The target is a phosphate ABC transporter substrate-binding protein from Pseudoalteromonas.

Target sequence: MKNFTKAIFLFSFIIPTSFAQENIWVITQKLSSEIKLSKQEVRQIYLGININLTDTITSSATTLSSSHQIRSIFNAQVIGLTESRLQSYWAHMRFSGRTKPPKEYPTINSLLKHLEATKGSIGYVPADTELPDNLIVIYPEN

Starting minibinder: MSRSEELLAAAQAGDEDVLRMLARADLTLSEEGREEFEAVRQFLLQADDEQMERLNRALDEVEAQ

Co-folded model of the target and the binder:
Amino acid sequence: MKNFTKAIFLFSFIIPTSFAQENIWVITQKLSSEIKLSKQEVRQIYLGININLTDTITSSATTLSSSHQIRSIFNAQVIGLTESRLQSYWAHMRFSGRTKPPKEYPTINSLLKHLEATKGSIGYVPADTELPDNLIVIYPEN
Amino acid sequence: MSRSEELLAAAQAGDEDVLRMLARADLTLSEEGREEFEAVRQFLLQADDEQMERLNRALDEVEAQ
């Protein structure tokens, strides 16, 4: 009797809970050429390297405020660092007199408005975000 | 080859002692501290997923102390 109860419980526990990790889109303004970035190129941009998106347009990173849940997910999944490790990186960069961290926006809507207004600006949103027509996904490649 | 370049090459090859040293690089103002940060910076800019995993494992170990 106890074994039958365990089997029923195990069978119920096997019902798949699809905990798909929240997928992140890295996005930018539509430009004259198709643009796709690797994870490494996205990390480079977010660690202070400017990449030429076209002959005349250079990347500039944007991020959400430190309190935003999506920022933690993006940092861990795409940059590959926790918030505290990324903050330490930027503390050292600032101490060394190097580049400044990405500009912060308090909401997804404010970030999207900046991306629409500024060619070469790069940001991120959850993959289920409805995008304005002039923004495109550049990471992941599909 | 500079000290930074030597540290970077060893870290990229998976040298765990070097990875732990770089993970502890709460850097001083010394010339050694600057070279260690530059190695960390170049590692992060170039790392693939396996290399990032090794660095984060070293960071986890240091933070658990």

All structures and binding outcomes here come from prediction, and none has been measured.

## Step 1: Asp49Arg

The binder's Asp49 forms a salt bridge with target Lys39. Is predicted binding better after Asp49Arg, or not?

Result: Not. It's worse, so the starting design remains the parent. Arginine finds no lasting partner, probably because an attraction between opposite charges has become a repulsion.

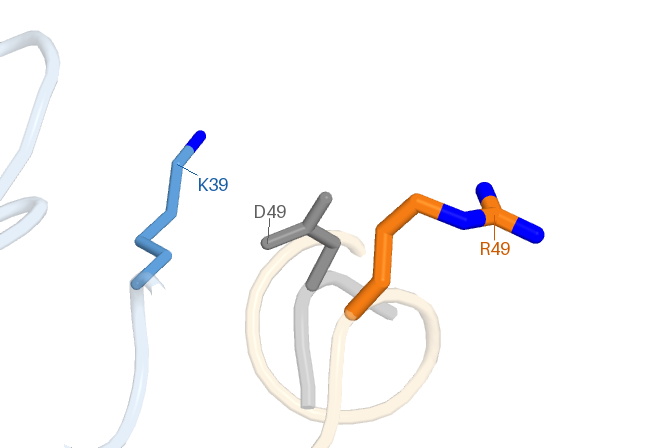
Asp49Arg beside Lys39, with the old side chain gray, the new one orange and target residues blue. Dashes in these pictures mark polar contacts in a single prediction; only those that persist from model to model count as bonds in the text.

## Step 2: Ala25Gly

The binder's Ala25, in helix 2, has no consistent contact with the target. What impact does Ala25Gly have on predicted binding strength?

Result: It is essentially unaffected, and the parent stays. Glycine makes no lasting contact either, so the methyl group seems dispensable.

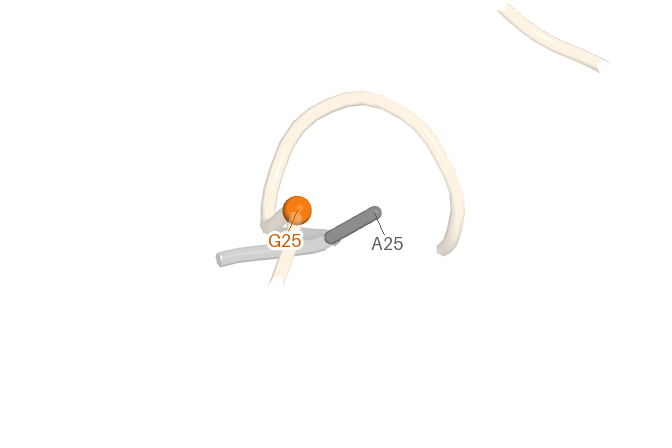
Ala25Gly, with no target residue near enough to show.

## Step 3: Leu45Glu

The binder's Leu45 rests against target Gln44, Leu47 and Ile49, with a backbone hydrogen bond to Gln44. How should Leu45Glu rank against the parent in predicted binding?

Result: About level, so it is not adopted. Glutamate packs only against Ile49, but keeps the backbone bond and adds one to target Gln40. Target His92 gains a backbone bond with binder Ala25 and loses its packing with binder Leu27. Backbone bonding may matter more here than side-chain identity.

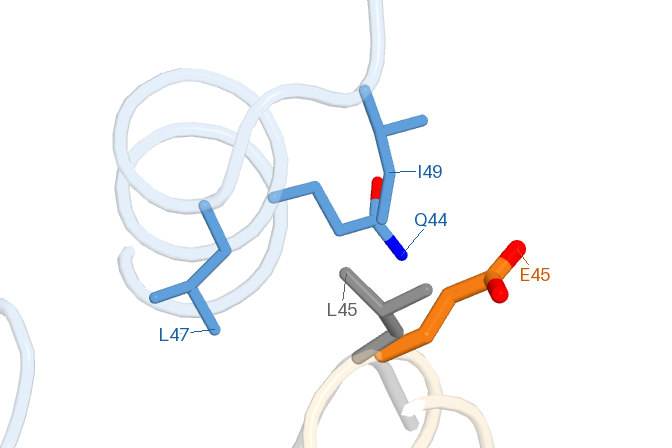
Leu45Glu among target Gln44, Leu47 and Ile49.

## Step 4: Phe37Leu

The binder's Phe37, in helix 3, lies against target Tyr89, His92 and Met93. Is Phe37Leu expected to harm binding?

Result: Yes, it is likely harmful, and is dropped. Leucine reaches only His92. Binder Arg41 picks up target Met93, but binder Leu29 leaves target Phe95 and binder Leu44 loses its backbone bond to target Arg43. The broad ring is probably needed to span this patch.

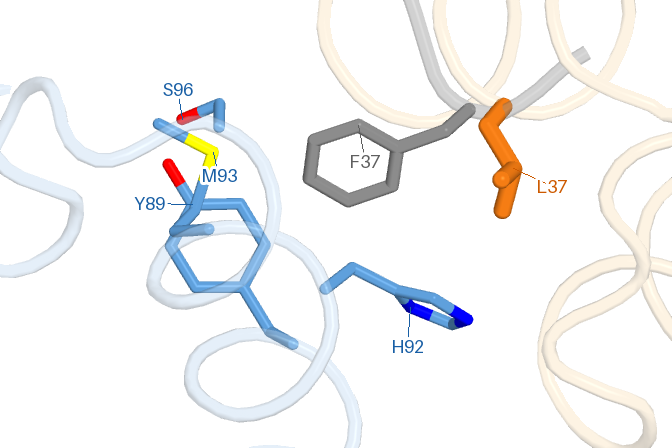
Phe37Leu with target Tyr89, His92, Met93 and Ser96.

## Step 5: Leu29Met

Leu29, in a binder loop, touches target Phe95. What consequence does Leu29Met have for predicted binding?

Result: Practically none, and the parent stands. Methionine touches target His92 as well as Phe95, but this extra packing apparently adds little.

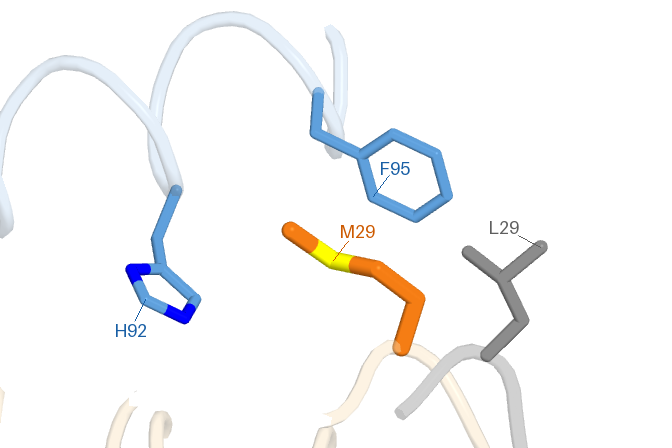
Leu29Met near target His92 and Phe95.

## Step 6: Leu44Met

The binder's Leu44, in helix 3, sits against target Leu47, Leu81 and Tyr89, with a backbone hydrogen bond to target Arg43. Does Leu44Met make the modelled binder stick better?

Result: Yes, predicted binding improves, and this becomes the parent. Methionine loses Leu47 and keeps the rest, so added contacts cannot explain the gain. Its flexible, unbranched chain may fit this hydrophobic patch more comfortably.

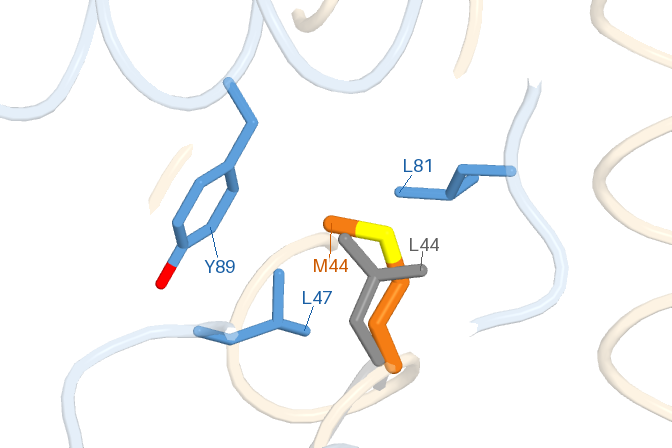
Leu44Met among target Leu47, Leu81 and Tyr89.

## Step 7: Leu29Ala

In this parent, binder Leu29 touches both His92 and Phe95 of the target. Is predicted binding better after Leu29Ala, or not?

Result: Not better; about unchanged, so leucine stays. Alanine loses both contacts. Together with the methionine result, this suggests that the side chain contributes little.

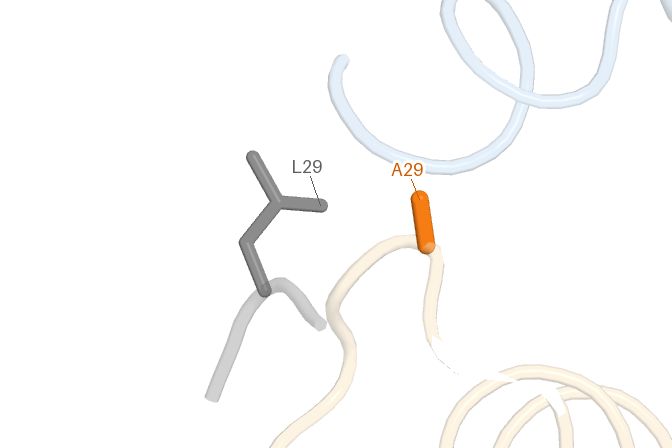
Leu29Ala, with the old binder overlaid on the new pose and no target residue near enough to show.

## Step 8: Ala25Leu

The binder's Ala25 now just grazes target His92. What impact does Ala25Leu have on predicted binding strength?

Result: It decreases, and alanine is retained. Leu25 makes a backbone hydrogen bond to His92, which does not account for the decline. Since glycine is tolerated, the position may have room only for small residues.

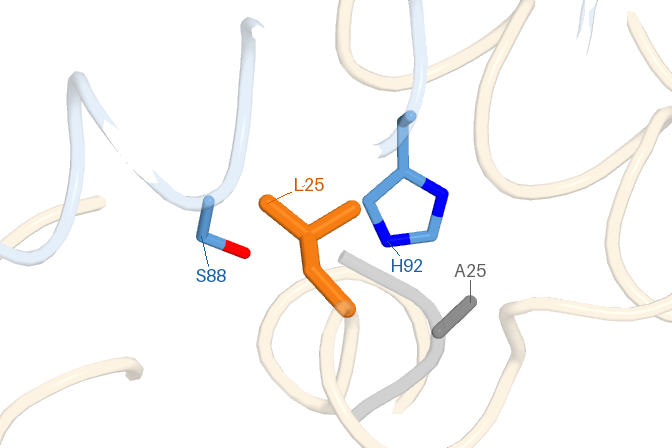
Ala25Leu beside target Ser88 and His92.

## Step 9: Phe37Pro

The binder's Phe37 still covers target Tyr89, His92 and Met93. Where should Phe37Pro rank against the parent in predicted binding?

Result: Far below, and it is discarded. Proline touches only His92, and binder Leu29 leaves target Phe95. New contacts from binder Arg41 to target Met93 and binder Asp49 to target Arg43 do not compensate. Like leucine, proline gives up the ring, and it probably distorts helix 3 too.

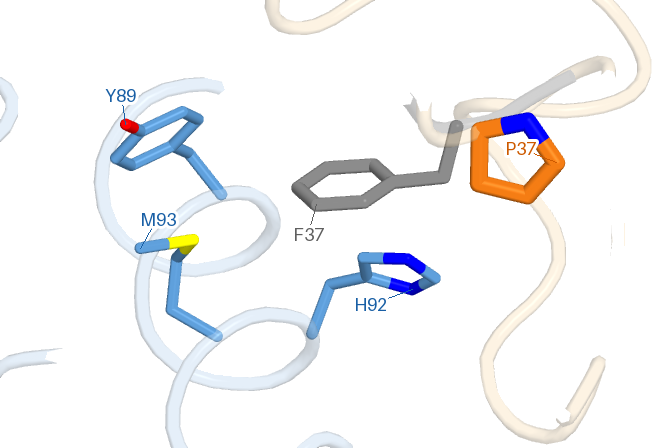
Phe37Pro against target Tyr89, His92 and Met93.

## Step 10: Met52Phe

The binder's Met52, in helix 4, nestles against target Arg43, Gly80 and Leu81. Is Met52Phe expected to harm binding?

Result: No, it is likely neutral, and the parent stays. Phenylalanine keeps the same partners, while binder Met44 reaches target Leu47 and binder Asp49 pairs with target Arg43. Either large nonpolar side chain seems to serve.

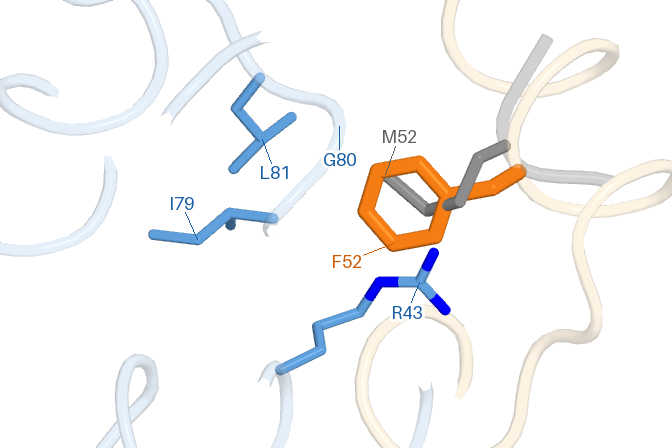
Met52Phe with target Arg43, Ile79, Gly80 and Leu81.

## Step 11: Met52Gln

What consequence does Met52Gln have for predicted binding, given the binder methionine's contacts with target Arg43, Gly80 and Leu81?

Result: It becomes weaker, so methionine stays. Glutamine retains only Gly80. Binder Asp49 gains a salt bridge to target Arg43, but binder Asn56 loses its hydrogen bond to target Arg85. A polar amide probably suits this largely nonpolar site poorly.

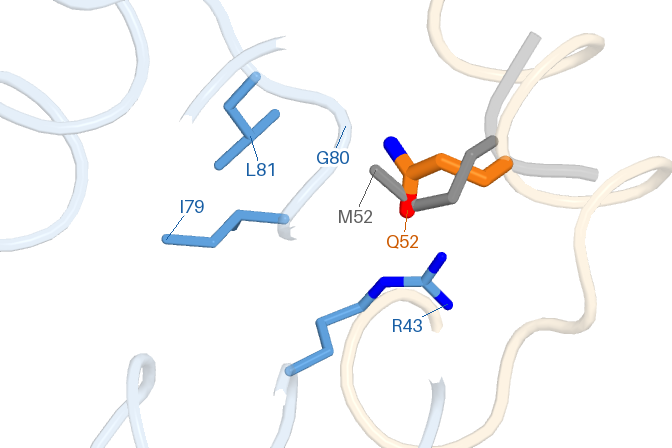
Met52Gln with target Arg43, Ile79, Gly80 and Leu81.

## Step 12: Leu59Ile

The binder's Leu59, in helix 4, leans on target Arg85. Does Leu59Ile make the modelled binder stick better?

Result: No, predicted binding worsens, and the parent is kept. Isoleucine still touches Arg85, so the contacts offer no explanation. Branching next to the backbone may suit the helix or the local fit less well.

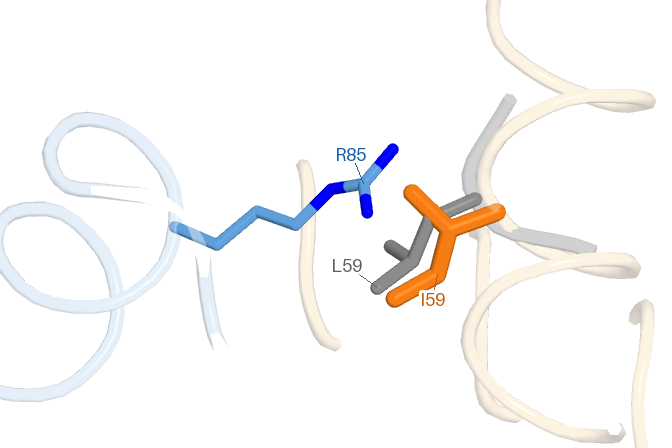
Leu59Ile beside target Arg85.

## Step 13: Leu59Phe

With binder Leu59 still against target Arg85, is predicted binding better after Leu59Phe, or not?

Result: Better, yes, and this is the new parent. The partner remains Arg85. A flat aromatic ring may cover arginine better than leucine or isoleucine can, perhaps through a cation–π interaction.

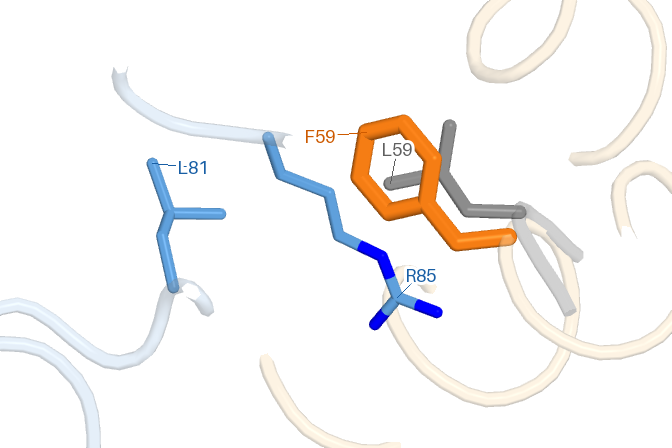
Leu59Phe near target Leu81 and Arg85.

## Step 14: Ala47Ile

Ala47, in the binder loop between helices 3 and 4, makes a backbone hydrogen bond to target Arg43. What impact does Ala47Ile have on predicted binding strength?

Result: It falls sharply, and alanine stays. The Arg43 bond survives, but binder Ala25, Asp26 and Thr28 lose their backbone bonds to target His92. Binder Phe37, Arg41 and Asp49 gain contacts with target Ser96, Met93 and Arg43, respectively. Such distant changes suggest that the bulky residue disturbs the loop and shifts the binder.

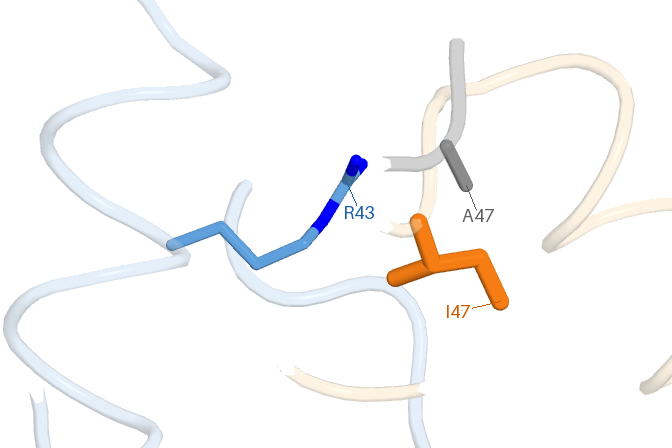
Ala47Ile next to target Arg43.

## Step 15: Leu45Arg

The binder's Leu45 contacts target Gln44, Leu47 and Ile49, with backbone hydrogen bonds to target Gln40 and Gln44. How should Leu45Arg rank against the parent in predicted binding?

Result: Roughly level, and it is not carried forward. Arginine gives up only Leu47, while binder Asp26 gains a hydrogen bond to the backbone of target Tyr89. Tolerance of either charge again points to the backbone as the useful part.

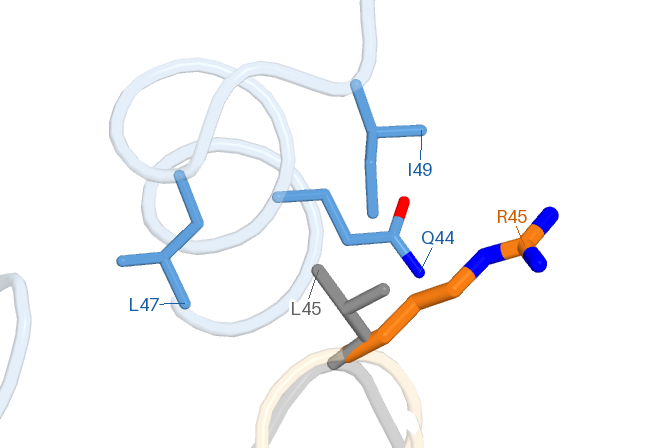
Leu45Arg among target Gln44, Leu47 and Ile49.

## Step 16: Glu16Pro

The binder's Glu16, in helix 2, makes no persistent contact with the target. Is Glu16Pro expected to harm binding?

Result: No, it is likely beneficial, and joins the parent. Proline has no lasting target contact either, so the effect is presumably indirect. It may stiffen the start of the helix, where proline is often well accommodated.

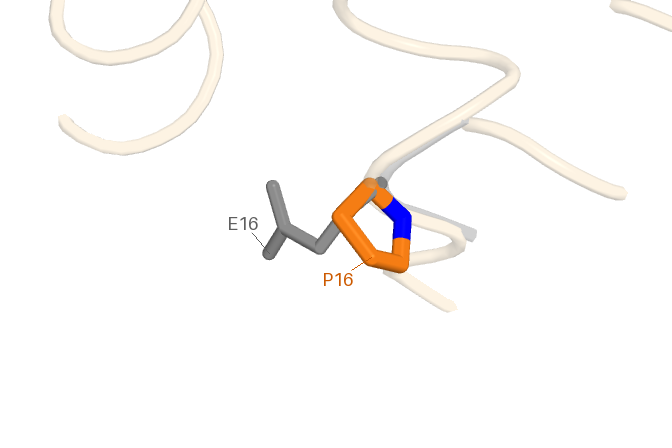
Glu16Pro, with no target residue near enough to show.

## Step 17: Glu63Gln

The binder's Glu63, in helix 4, forms a salt bridge with target Arg85. What consequence does Glu63Gln have for predicted binding?

Result: Little or none, and glutamate remains. Glutamine hydrogen-bonds to Arg85 instead. That may suffice because binder Asp60 also offers this arginine a negative charge.

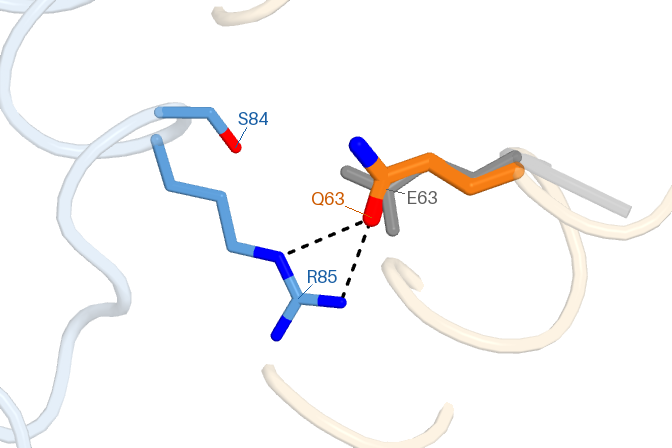
Glu63Gln near target Ser84 and Arg85.

## Step 18: Leu27Phe

The binder's Leu27, in helix 2, only brushes target Arg85 and Ser88. Does Leu27Phe make the modelled binder stick better?

Result: No, predicted binding is worse, so leucine stays. The ring settles against target His92 and binder Met44 reaches target Leu47, but binder Ala25, Asp26 and Thr28 lose their backbone bonds to His92. The added bulk probably displaces this stretch of backbone.

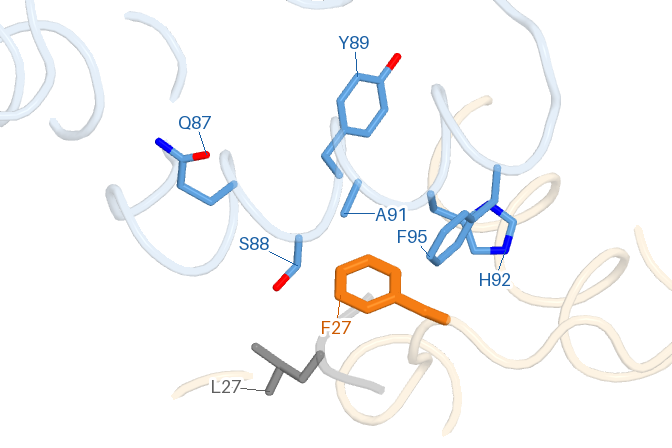
Leu27Phe, with the old binder overlaid on the new pose, near target Ser88, Tyr89, His92 and Phe95.

## Step 19: Arg41Lys

The binder's Arg41, in helix 3, lies along target Tyr89, close to the like charge of target Arg98. Is predicted binding better after Arg41Lys, or not?

Result: Not better; much the same, and the parent stands. Lysine touches target Tyr89 and Met93. Binder Asp26 gains a hydrogen bond to the Tyr89 backbone, while binder Glu38 loses its salt bridge to Arg98. These changes may roughly cancel.

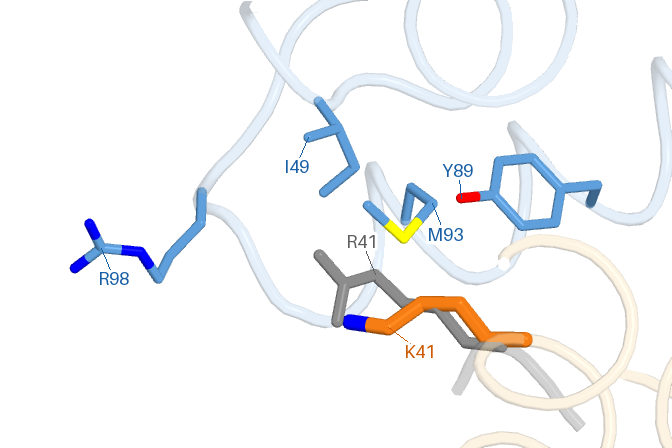
Arg41Lys with target Ile49, Tyr89, Met93 and Arg98.

## What this target wants

The best design carries Glu16Pro, Leu44Met and Leu59Phe. Its interface is confidently modelled, and its predicted binding is far better than that of the starting design.

Final sequence: MSRSEELLAAAQAGDPDVLRMLARADLTLSEEGREEFEAVRQFMLQADDEQMERLNRAFDEVEAQ

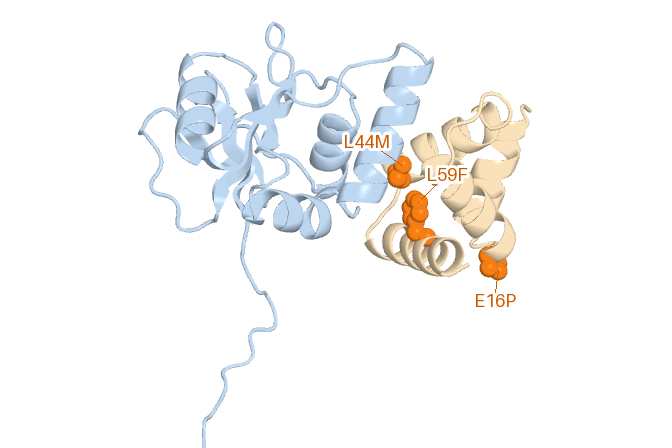
The final complex, with the target pale blue, the binder pale orange and the changed side chains as orange spheres.

The predictions favor a nonpolar core on the binder: phenylalanine at 37 across target Tyr89, His92 and Met93, methionine at 44 against target Leu81 and Tyr89, and methionine or phenylalanine at 52 by target Gly80 and Leu81. Around target Arg85, they favor phenylalanine at binder position 59, alongside the polar Asn56, Asp60 and Glu63, the last of which can be neutral. They also favor keeping binder Asp49 opposite target Lys39 and, away from the interface, proline at 16.

Binder positions 29 and 45 tolerate varied side chains, and 41 accepts lysine. The predictions argue against added bulk at 25, 27 and 47, where it may upset backbone bonding or the binder's seating. Also to be avoided are a positive charge at 49, glutamine at 52, isoleucine at 59 and loss of the ring at 37.